Designing a minibinder for a DUF4936 protein

How can a small helical protein grip a surface where nonpolar side chains sit among acidic groups, basic groups and exposed backbone? Covering nonpolar atoms is generally favorable, but covering polar ones takes away their water. This is the problem posed by our target, a DUF4936 domain-containing protein from Burkholderiales.

Target sequence: MQMSQQWFIYYRIRAEDQAEVIQAVRAFQSALCERWPGLMAQVLRRADRQSELLTLMETYEFEPDRVADDPAWSAGGLPRDIEHAALTLAPWLQSARHTEEFVPCV

Starting binder, 88 residues: SAEELFERAERIYRRRLGGNEREERRFLQDLQAAIAVLARAARRARRRRRRFELTPEEEEEYERISPGRPGPEYEELFRGLREEFERQ

Folding the sequences together gives this model.
């Protein structure tokens, strides 16, 4: 738990597609949470005033004390499953998906 | 269809790239980039009521995504991907 990793993935979409994209993200996040016990996932929108482009951020982390932050994630685990699930978003992307990886401070 | 593309992509990375997470993620990123290029062109065609076409810049971008590391599975996937959008 203390070494639990967090992922933040952000990208841009067109504002007119917002509802469809968020629905798709929530759908695959729900499926990922069923596959990965203890996974918590969220989708956020950067607070922008009027813009044709929006920035979305997906967040992923495990509940405290549920999963070691260990090779299972690297060896074919969560990051790969996330990107595979996110293929459904490709038609809406206006930028690459940017991934930021964080661990708790020791 | 998107489901078929998922199945083909999954088969490729499980069979060829399984166990190398970095290479699998890179492959998925390339696939996503390719779909994004094609989808932009398809959206442009629909909005302007014109045939599906890539611009010269998009053609070059699409070629860069599928680099000079040929494997029949990769080439078939990216070729089929483009054909799917052209059939719309």
């Amino acid at each position: 738990m203390q070494m639990s990793q967090q992922w933040f993935i952000y990208y841009r979409i067109r504002a007119e597609d917002q509802a469809e994209v968020i629905q798709a993200v929530r759908a695959f996040q729900s499926a990922l949470c069923e596959r990965w016990p203890g996974l918590m996932a969220q989708v956020l929108r950067r607070a922008d005033r009027q813009s044709e482009l929006l920035t979305l951020m997906e967040t992923y982390e495990f509940e405290p004390d549920r999963v070691a932050d260990d090779p299972a994630w690297s060896a074919g685990g969560l990051p790969r499953d996330i990107e595979h699930a996110a293929l459904t978003l490709a038609p809406w992307l206006q930028s690459a998906r940017h991934t930021e990886e964080f661990v708790p401070c020791v | 269809s998107a489901e078929e593309l998922f199945e083909r992509a999954e088969r490729i990375y499980r069979r060829r790239l399984g166990g190398n997470e970095r290479e699998e993620r890179r492959f998925l990123q390339d696939l996503q980039a390719a779909i994004a290029v094609l989808a932009r062109a398809a959206r442009r065609a629909r909005r302007r009521r014109r045939r599906f076409e890539l611009t010269p810049e998009e053609e070059e971008e699409y070629e860069r995504i599928s680099p000079g590391r040929p494997g029949p599975e990769y080439e078939e996937l990216f070729r089929g991907l483009r054909e799917e959008f052209e059939r719309q």

All structures and binding effects here are computed, not measured, and may be mistaken. Each design adds mutations to the best design so far, and mutations always refer to the binder.

Q: With Q32→D, would you predict a stronger or weaker binder?

A: Much weaker, as modelled. Q32, on the binder's second helix, lies against target A90, L93 and R97. With aspartate, no reliable binding arrangement emerges. One possible reason is the cost of bringing a negative charge into this partly nonpolar patch. The mutation is dropped.

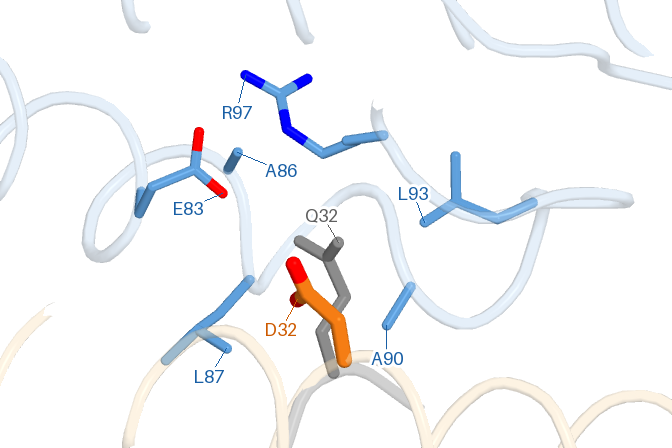
Q32→D is overlaid on the earlier pose near target A90, L93 and R97, with the old side chain gray, the new one orange and target residues blue. Only one of the repeated predictions is pictured each time, with dashes for its possible hydrogen bonds; the description keeps to bonds found in a majority of the models.

Q: Does R47→Y make the predicted association less stable?

A: No, predicted stability is about the same. Binder R47 sits near the like charge of target R14. Tyrosine removes that repulsion but finds no lasting partner. Even with a new salt bridge from binder R25 to target E101, there is no net gain, so arginine stays.

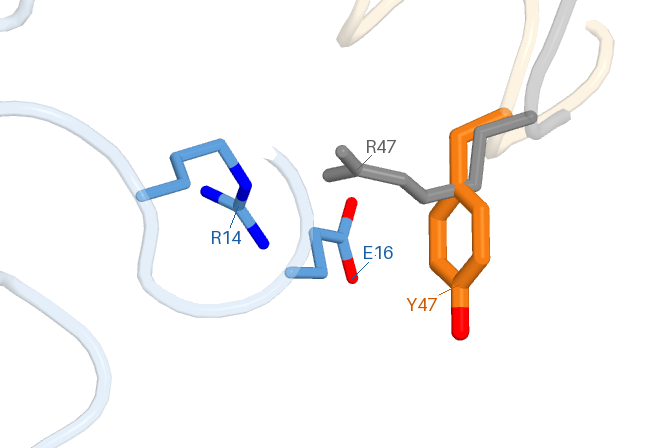
R47→Y is shown with target R14 and E16.

Q: How does L31→W change computed binding?

A: It erodes computed binding. Binder L31 meets target L87, a natural pairing of nonpolar side chains. The tryptophan variant cannot be placed with confidence, which suggests that its large ring does not fit. Leucine is retained.

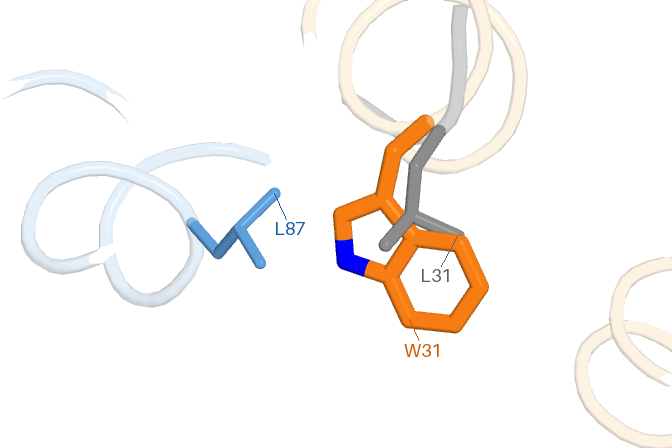
L31→W is overlaid on the earlier pose beside target L87.

Q: Suppose Y13→H were present. Would you expect a poorer binder?

A: No, it is predicted to be about as good. Y13, on the binder's first helix, rests against target R80 and H84, while histidine makes no persistent contact. Those tyrosine contacts apparently contribute little. The starting design remains the best so far.

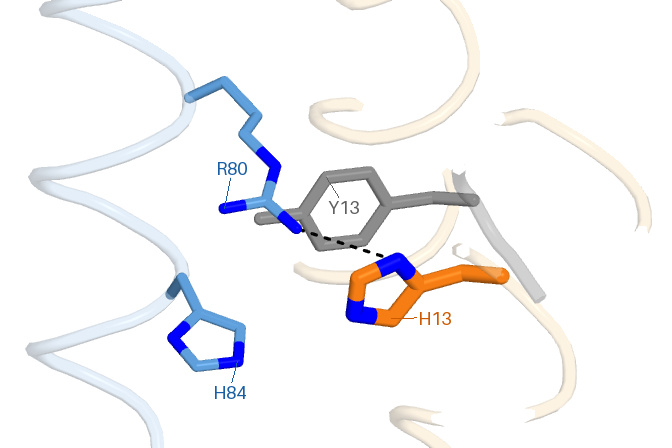
Y13→H is shown with target R80 and H84.

Q: Is Q32→N harmful or helpful?

A: Very helpful, according to the prediction. The shorter amide gives up target L93 and R97, keeps A90, touches L87 and hydrogen-bonds to the backbone of A86. Binder E21 gains bonds to target G77 and R80, and binder R25 pairs with target E101. Asparagine is about the size of aspartate, so its advantage plausibly lies in being neutral and able to donate a hydrogen bond. Q32→N is carried forward.

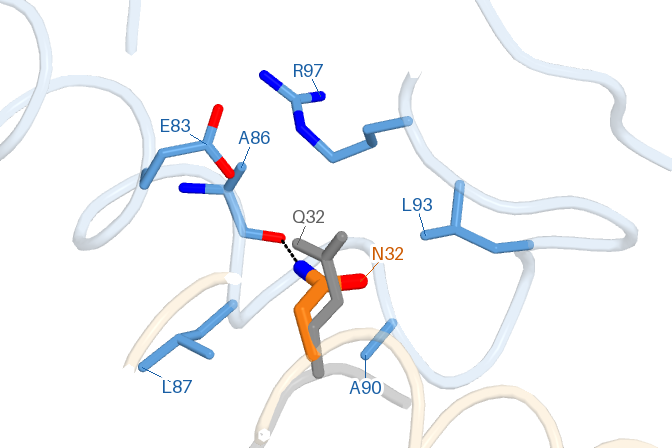
Q32→N is shown among target E83, A86, L87 and A90.

Q: Is the interaction likely to be reinforced by A36→S?

A: No, it is predicted to stay as is. Binder A36 touches target L93, and serine instead hydrogen-bonds to that residue's backbone. The bond may only repay the cost of taking the hydroxyl out of water. This design is set aside.

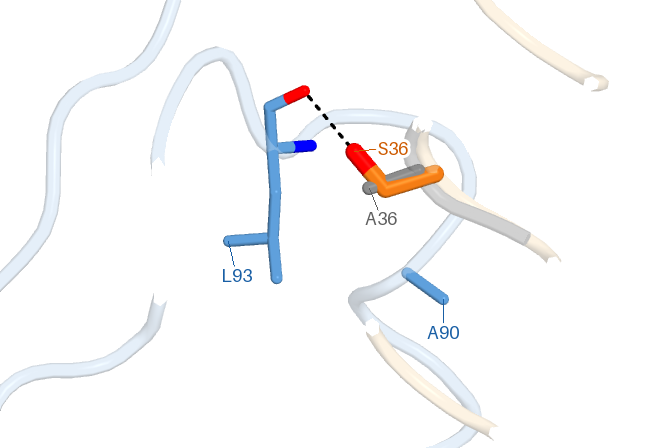
A36→S is shown with target A90 and L93.

Q: With E24→Q/L28→M/R47→I, would you predict a stronger or weaker binder?

A: Far weaker, as computed. Binder E24 and R47 form salt bridges with target R80 and E16 respectively, and binder L28 nestles against target E83, H84 and L87. The variant has no dependable placement. Losing both charges may matter, but no single mutation can be blamed, and none is kept.

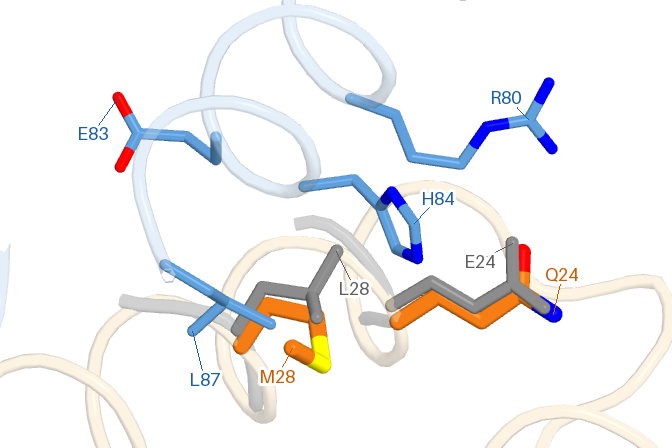
L28→M and E24→Q are overlaid on the earlier pose near target R80, E83, H84 and L87.

Q: Does L17→H make the modelled association less stable?

A: No, the modelled association becomes more stable. Neither side chain at this first-helix position holds onto the target, but the binder shifts. Its F6 now meets target E83 and H84, and its E7 hydrogen-bonds to H84, while its E21 leaves target G77 and R80. The benefit may come from this new seating, though the contacts do not show how histidine causes it. L17→H is carried forward.

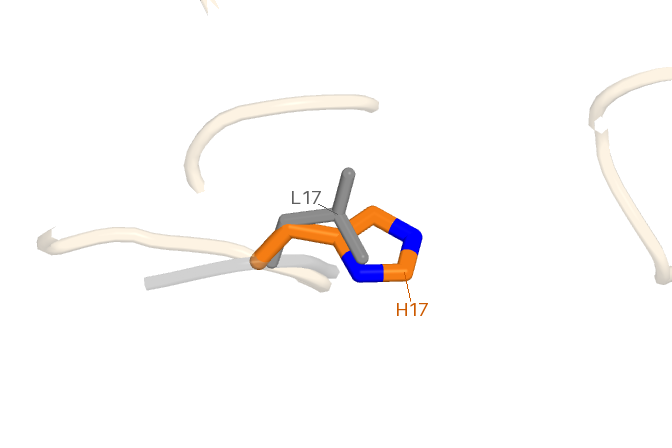
L17→H is shown with the old binder overlaid on the new pose and no target residue nearby.

Q: How does E23→A change predicted binding?

A: It erodes predicted binding. Binder position 23 has no lasting target partner either way, yet the pose moves. Binder F6 and E7 lose their new contacts, and those gained by binder E21, E24 and R25 around target G77 and R80 apparently do not compensate. The design is not adopted.

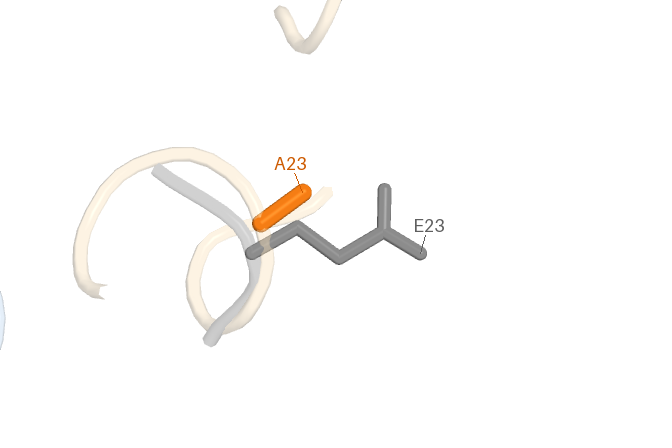
E23→A is shown with the old binder overlaid on the new pose and no target residue nearby.

Q: Suppose A36→S were present now that the binder carries H17. Would you expect a poorer binder?

A: No, one predicted to be about as good. Serine preserves alanine's contacts with target A90 and L93 and adds a hydrogen bond to the A90 backbone. Again, an extra bond brings no clear gain, and the best design so far is unchanged.

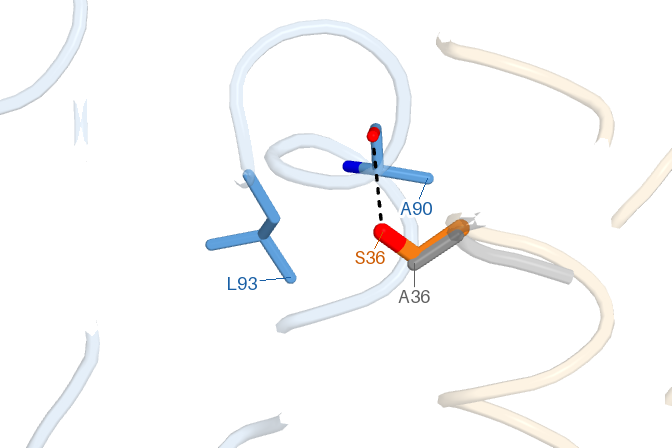
A36→S is shown beside target A90 and L93.

Q: Is E59→R harmful or helpful?

A: Harmful, the prediction suggests. This charge reversal on the binder's third helix involves no stable target contact, so why it shifts the pose is unclear. Binder E24 regains its salt bridge with target R80, but binder F6 and E7 again let go of target H84. Glutamate stays.

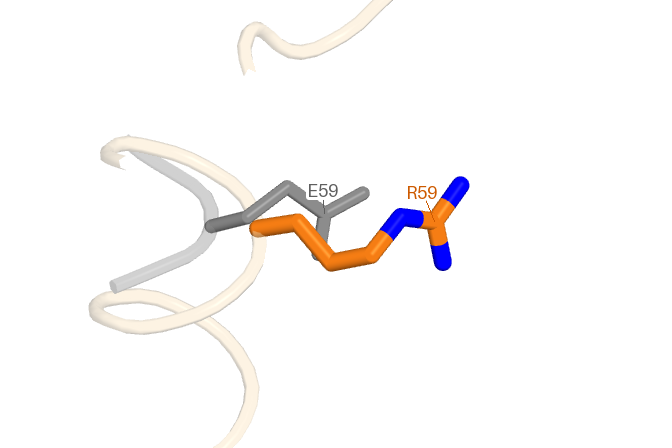
E59→R is shown with no target residue close enough to draw.

Q: Is the interaction likely to be reinforced by E10→W?

A: No, it is predicted to be severely undermined. E10, on the binder's first helix, lies along target R80 and forms a salt bridge with it. Tryptophan still touches R80 but offers no opposite charge. Bulk seems a poor substitute for that pairing, and the mutation is dropped.

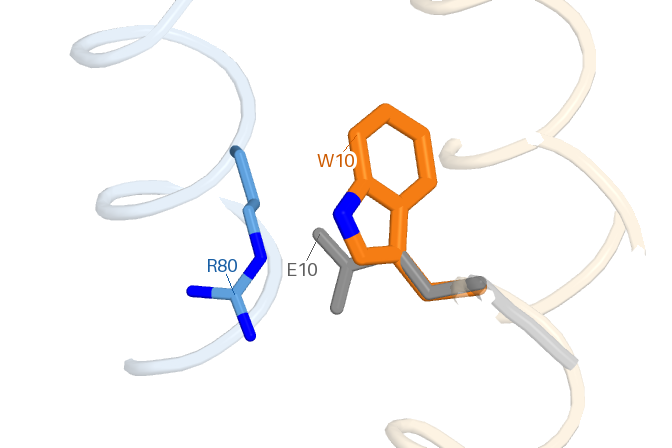
E10→W is shown with target R80.

Q: With L28→Y, would you predict a stronger or weaker binder?

A: Weaker, as modelled. Binder L28 now touches target R80, and tyrosine also reaches E83, H84 and L87. However, the pose shifts, pulling binder F6 and E7 off target H84. The larger ring may win its contacts at the expense of more valuable ones, so leucine stays.

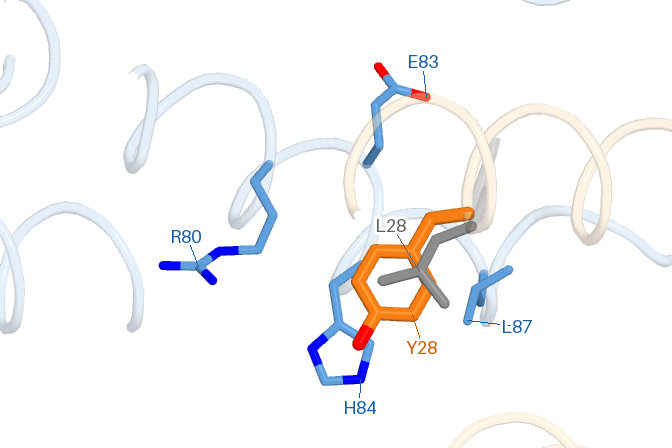
L28→Y is shown near target R80, E83, H84 and L87, with the old binder overlaid on the new pose.

Q: Does A9→G/E23→A/A36→S make the computed association less stable?

A: No, the computed association becomes more stable. Binder positions 9 and 23 make no sustained target contact before or after, while S36 adds its hydrogen bond to the backbone of target A90. Alone, E23→A is unfavorable and A36→S neutral, and A9→G is untested. The contacts do not explain their joint benefit. All three are carried forward.

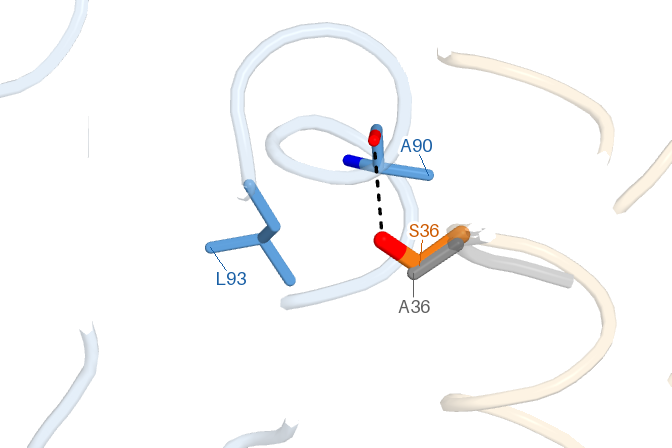
A36→S is shown next to target A90 and L93.

Q: How does R25→Q/S66→R/R82→E change predicted binding?

A: It boosts predicted binding. Binder position 25 stays against target P79, trading a salt bridge with target E101 for a hydrogen bond to the P79 backbone. Binder positions 66, in a loop, and 82, on the fourth helix, have no regular target partners. The new bond may help, but its effect is not isolated. All three mutations are kept.

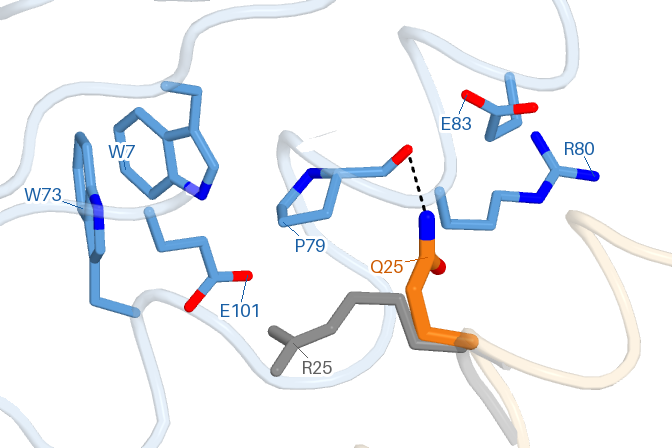
R25→Q is shown with target residues including P79, R80 and E101.

Q: Suppose E7→A/E10→D/R40→Y were present. Would you expect a poorer binder?

A: Yes, a much poorer one is predicted. Binder A7 loses the hydrogen bond to target H84. Binder D10 keeps the salt bridge with target R80 but not the snug contact. At binder position 40, tyrosine bonds to target Q94 instead of the L93 backbone. Binder Q25 and S36 also lose their bonds to the target backbone. Any of these losses could contribute, and the set is dropped.

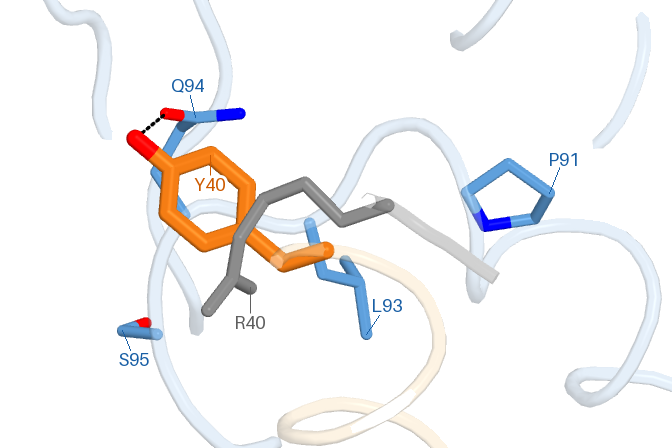
R40→Y is shown with target P91, L93, Q94 and S95.

Q: Is E3→D/E7→H/L28→M harmful or helpful?

A: Very harmful, by prediction. Binder positions 3 and 7 still touch target H84, and both now hydrogen-bond to it. However, methionine loses leucine's contact with target R80, binder Q25 loses its bond to target P79, and binder R47 no longer pairs with target E16. The blame cannot be divided from this design alone, and none of the three is kept.

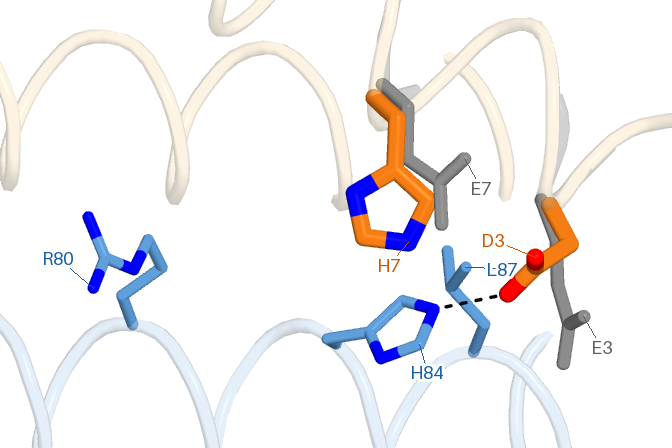
E3→D and E7→H are shown with target R80, H84 and L87.

Q: Is the interaction likely to be reinforced by E7→H alone?

A: No, it is predicted to be undermined. Like glutamate, histidine touches and hydrogen-bonds to target H84, but binder Q25 loses its bond to target P79. A carboxylate may suit H84 better, or seat the binder more favorably. The decline is smaller than with E3→D/E7→H/L28→M, suggesting that the other changes add to the harm there. E7 stays.

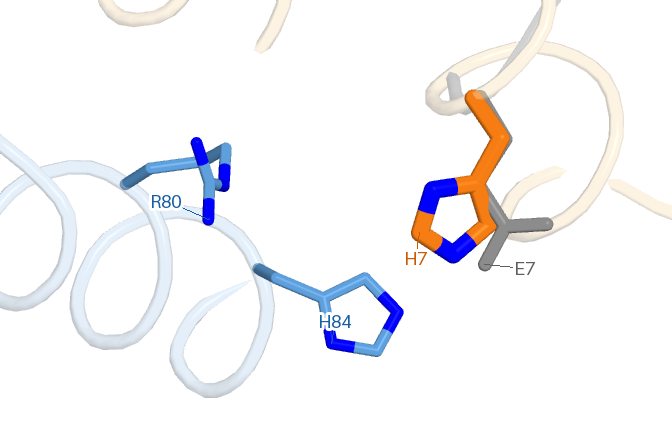
E7→H is shown with target R80 and H84.

Q: With R40→K, would you predict a stronger or weaker binder?

A: Far weaker, as computed. R40, on the binder's second helix, hydrogen-bonds to the backbone of target L93 and lies against Q94. Lysine only grazes this region, and binder Q25 again loses its backbone bond. Since the charge is unchanged, arginine's reach and broad hydrogen-bonding head probably matter. Arginine is retained.

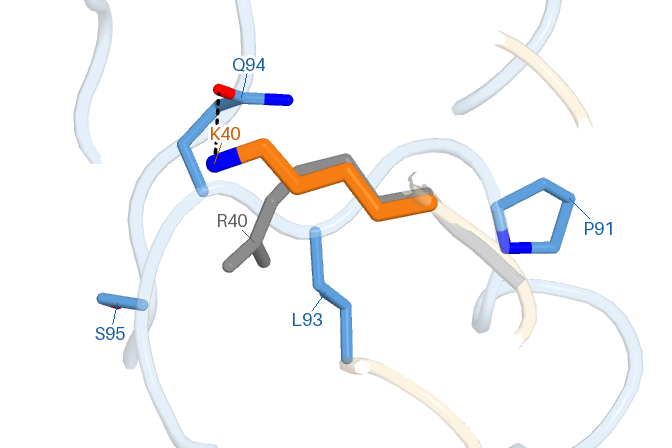
R40→K is shown with target A90, P91, L93 and Q94.

The best design overall carries A9→G/L17→H/E23→A/R25→Q/Q32→N/A36→S/S66→R/R82→E. It is predicted to bind far better than the start, with a confidently modelled interface.

Final sequence: SAEELFERGERIYRRRHGGNERAEQRFLQDLNAAISVLARAARRARRRRRRFELTPEEEEEYERIRPGRPGPEYEELFRGLEEEFERQ

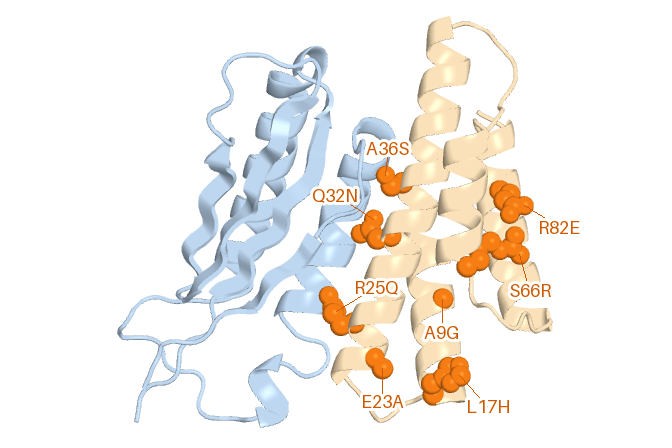
The final complex shows the target in pale blue, the binder in pale orange and the mutated side chains as orange spheres.

What does this target want? The predictions favor two binder helices that pair its polar groups while covering its nonpolar ones. On the first, aromatic F6 covers target E83, H84 and L87, and glutamates at 7 and 10 engage target H84 and R80 respectively.

On the second helix, the clearest preferences are a short neutral amide at 32, which ends up bonded to target E83, and arginine at 40, which reaches the target L93 backbone. Leucine is preferred to the aromatic residues tried at 28 and 31. Binder I35 and A39 cover target L87, A90 and P91, while binder R22, R43 and R47 pair with target E101, D17 and E16. Binder Q25 and S36 add backbone hydrogen bonds, though neither is shown to help alone.

The predictions argue against an acid at binder position 32, tryptophan at 10, histidine at 7 and lysine at 40. They also disfavor mutations, even outside the interface, that draw binder F6 and E7 away from target H84.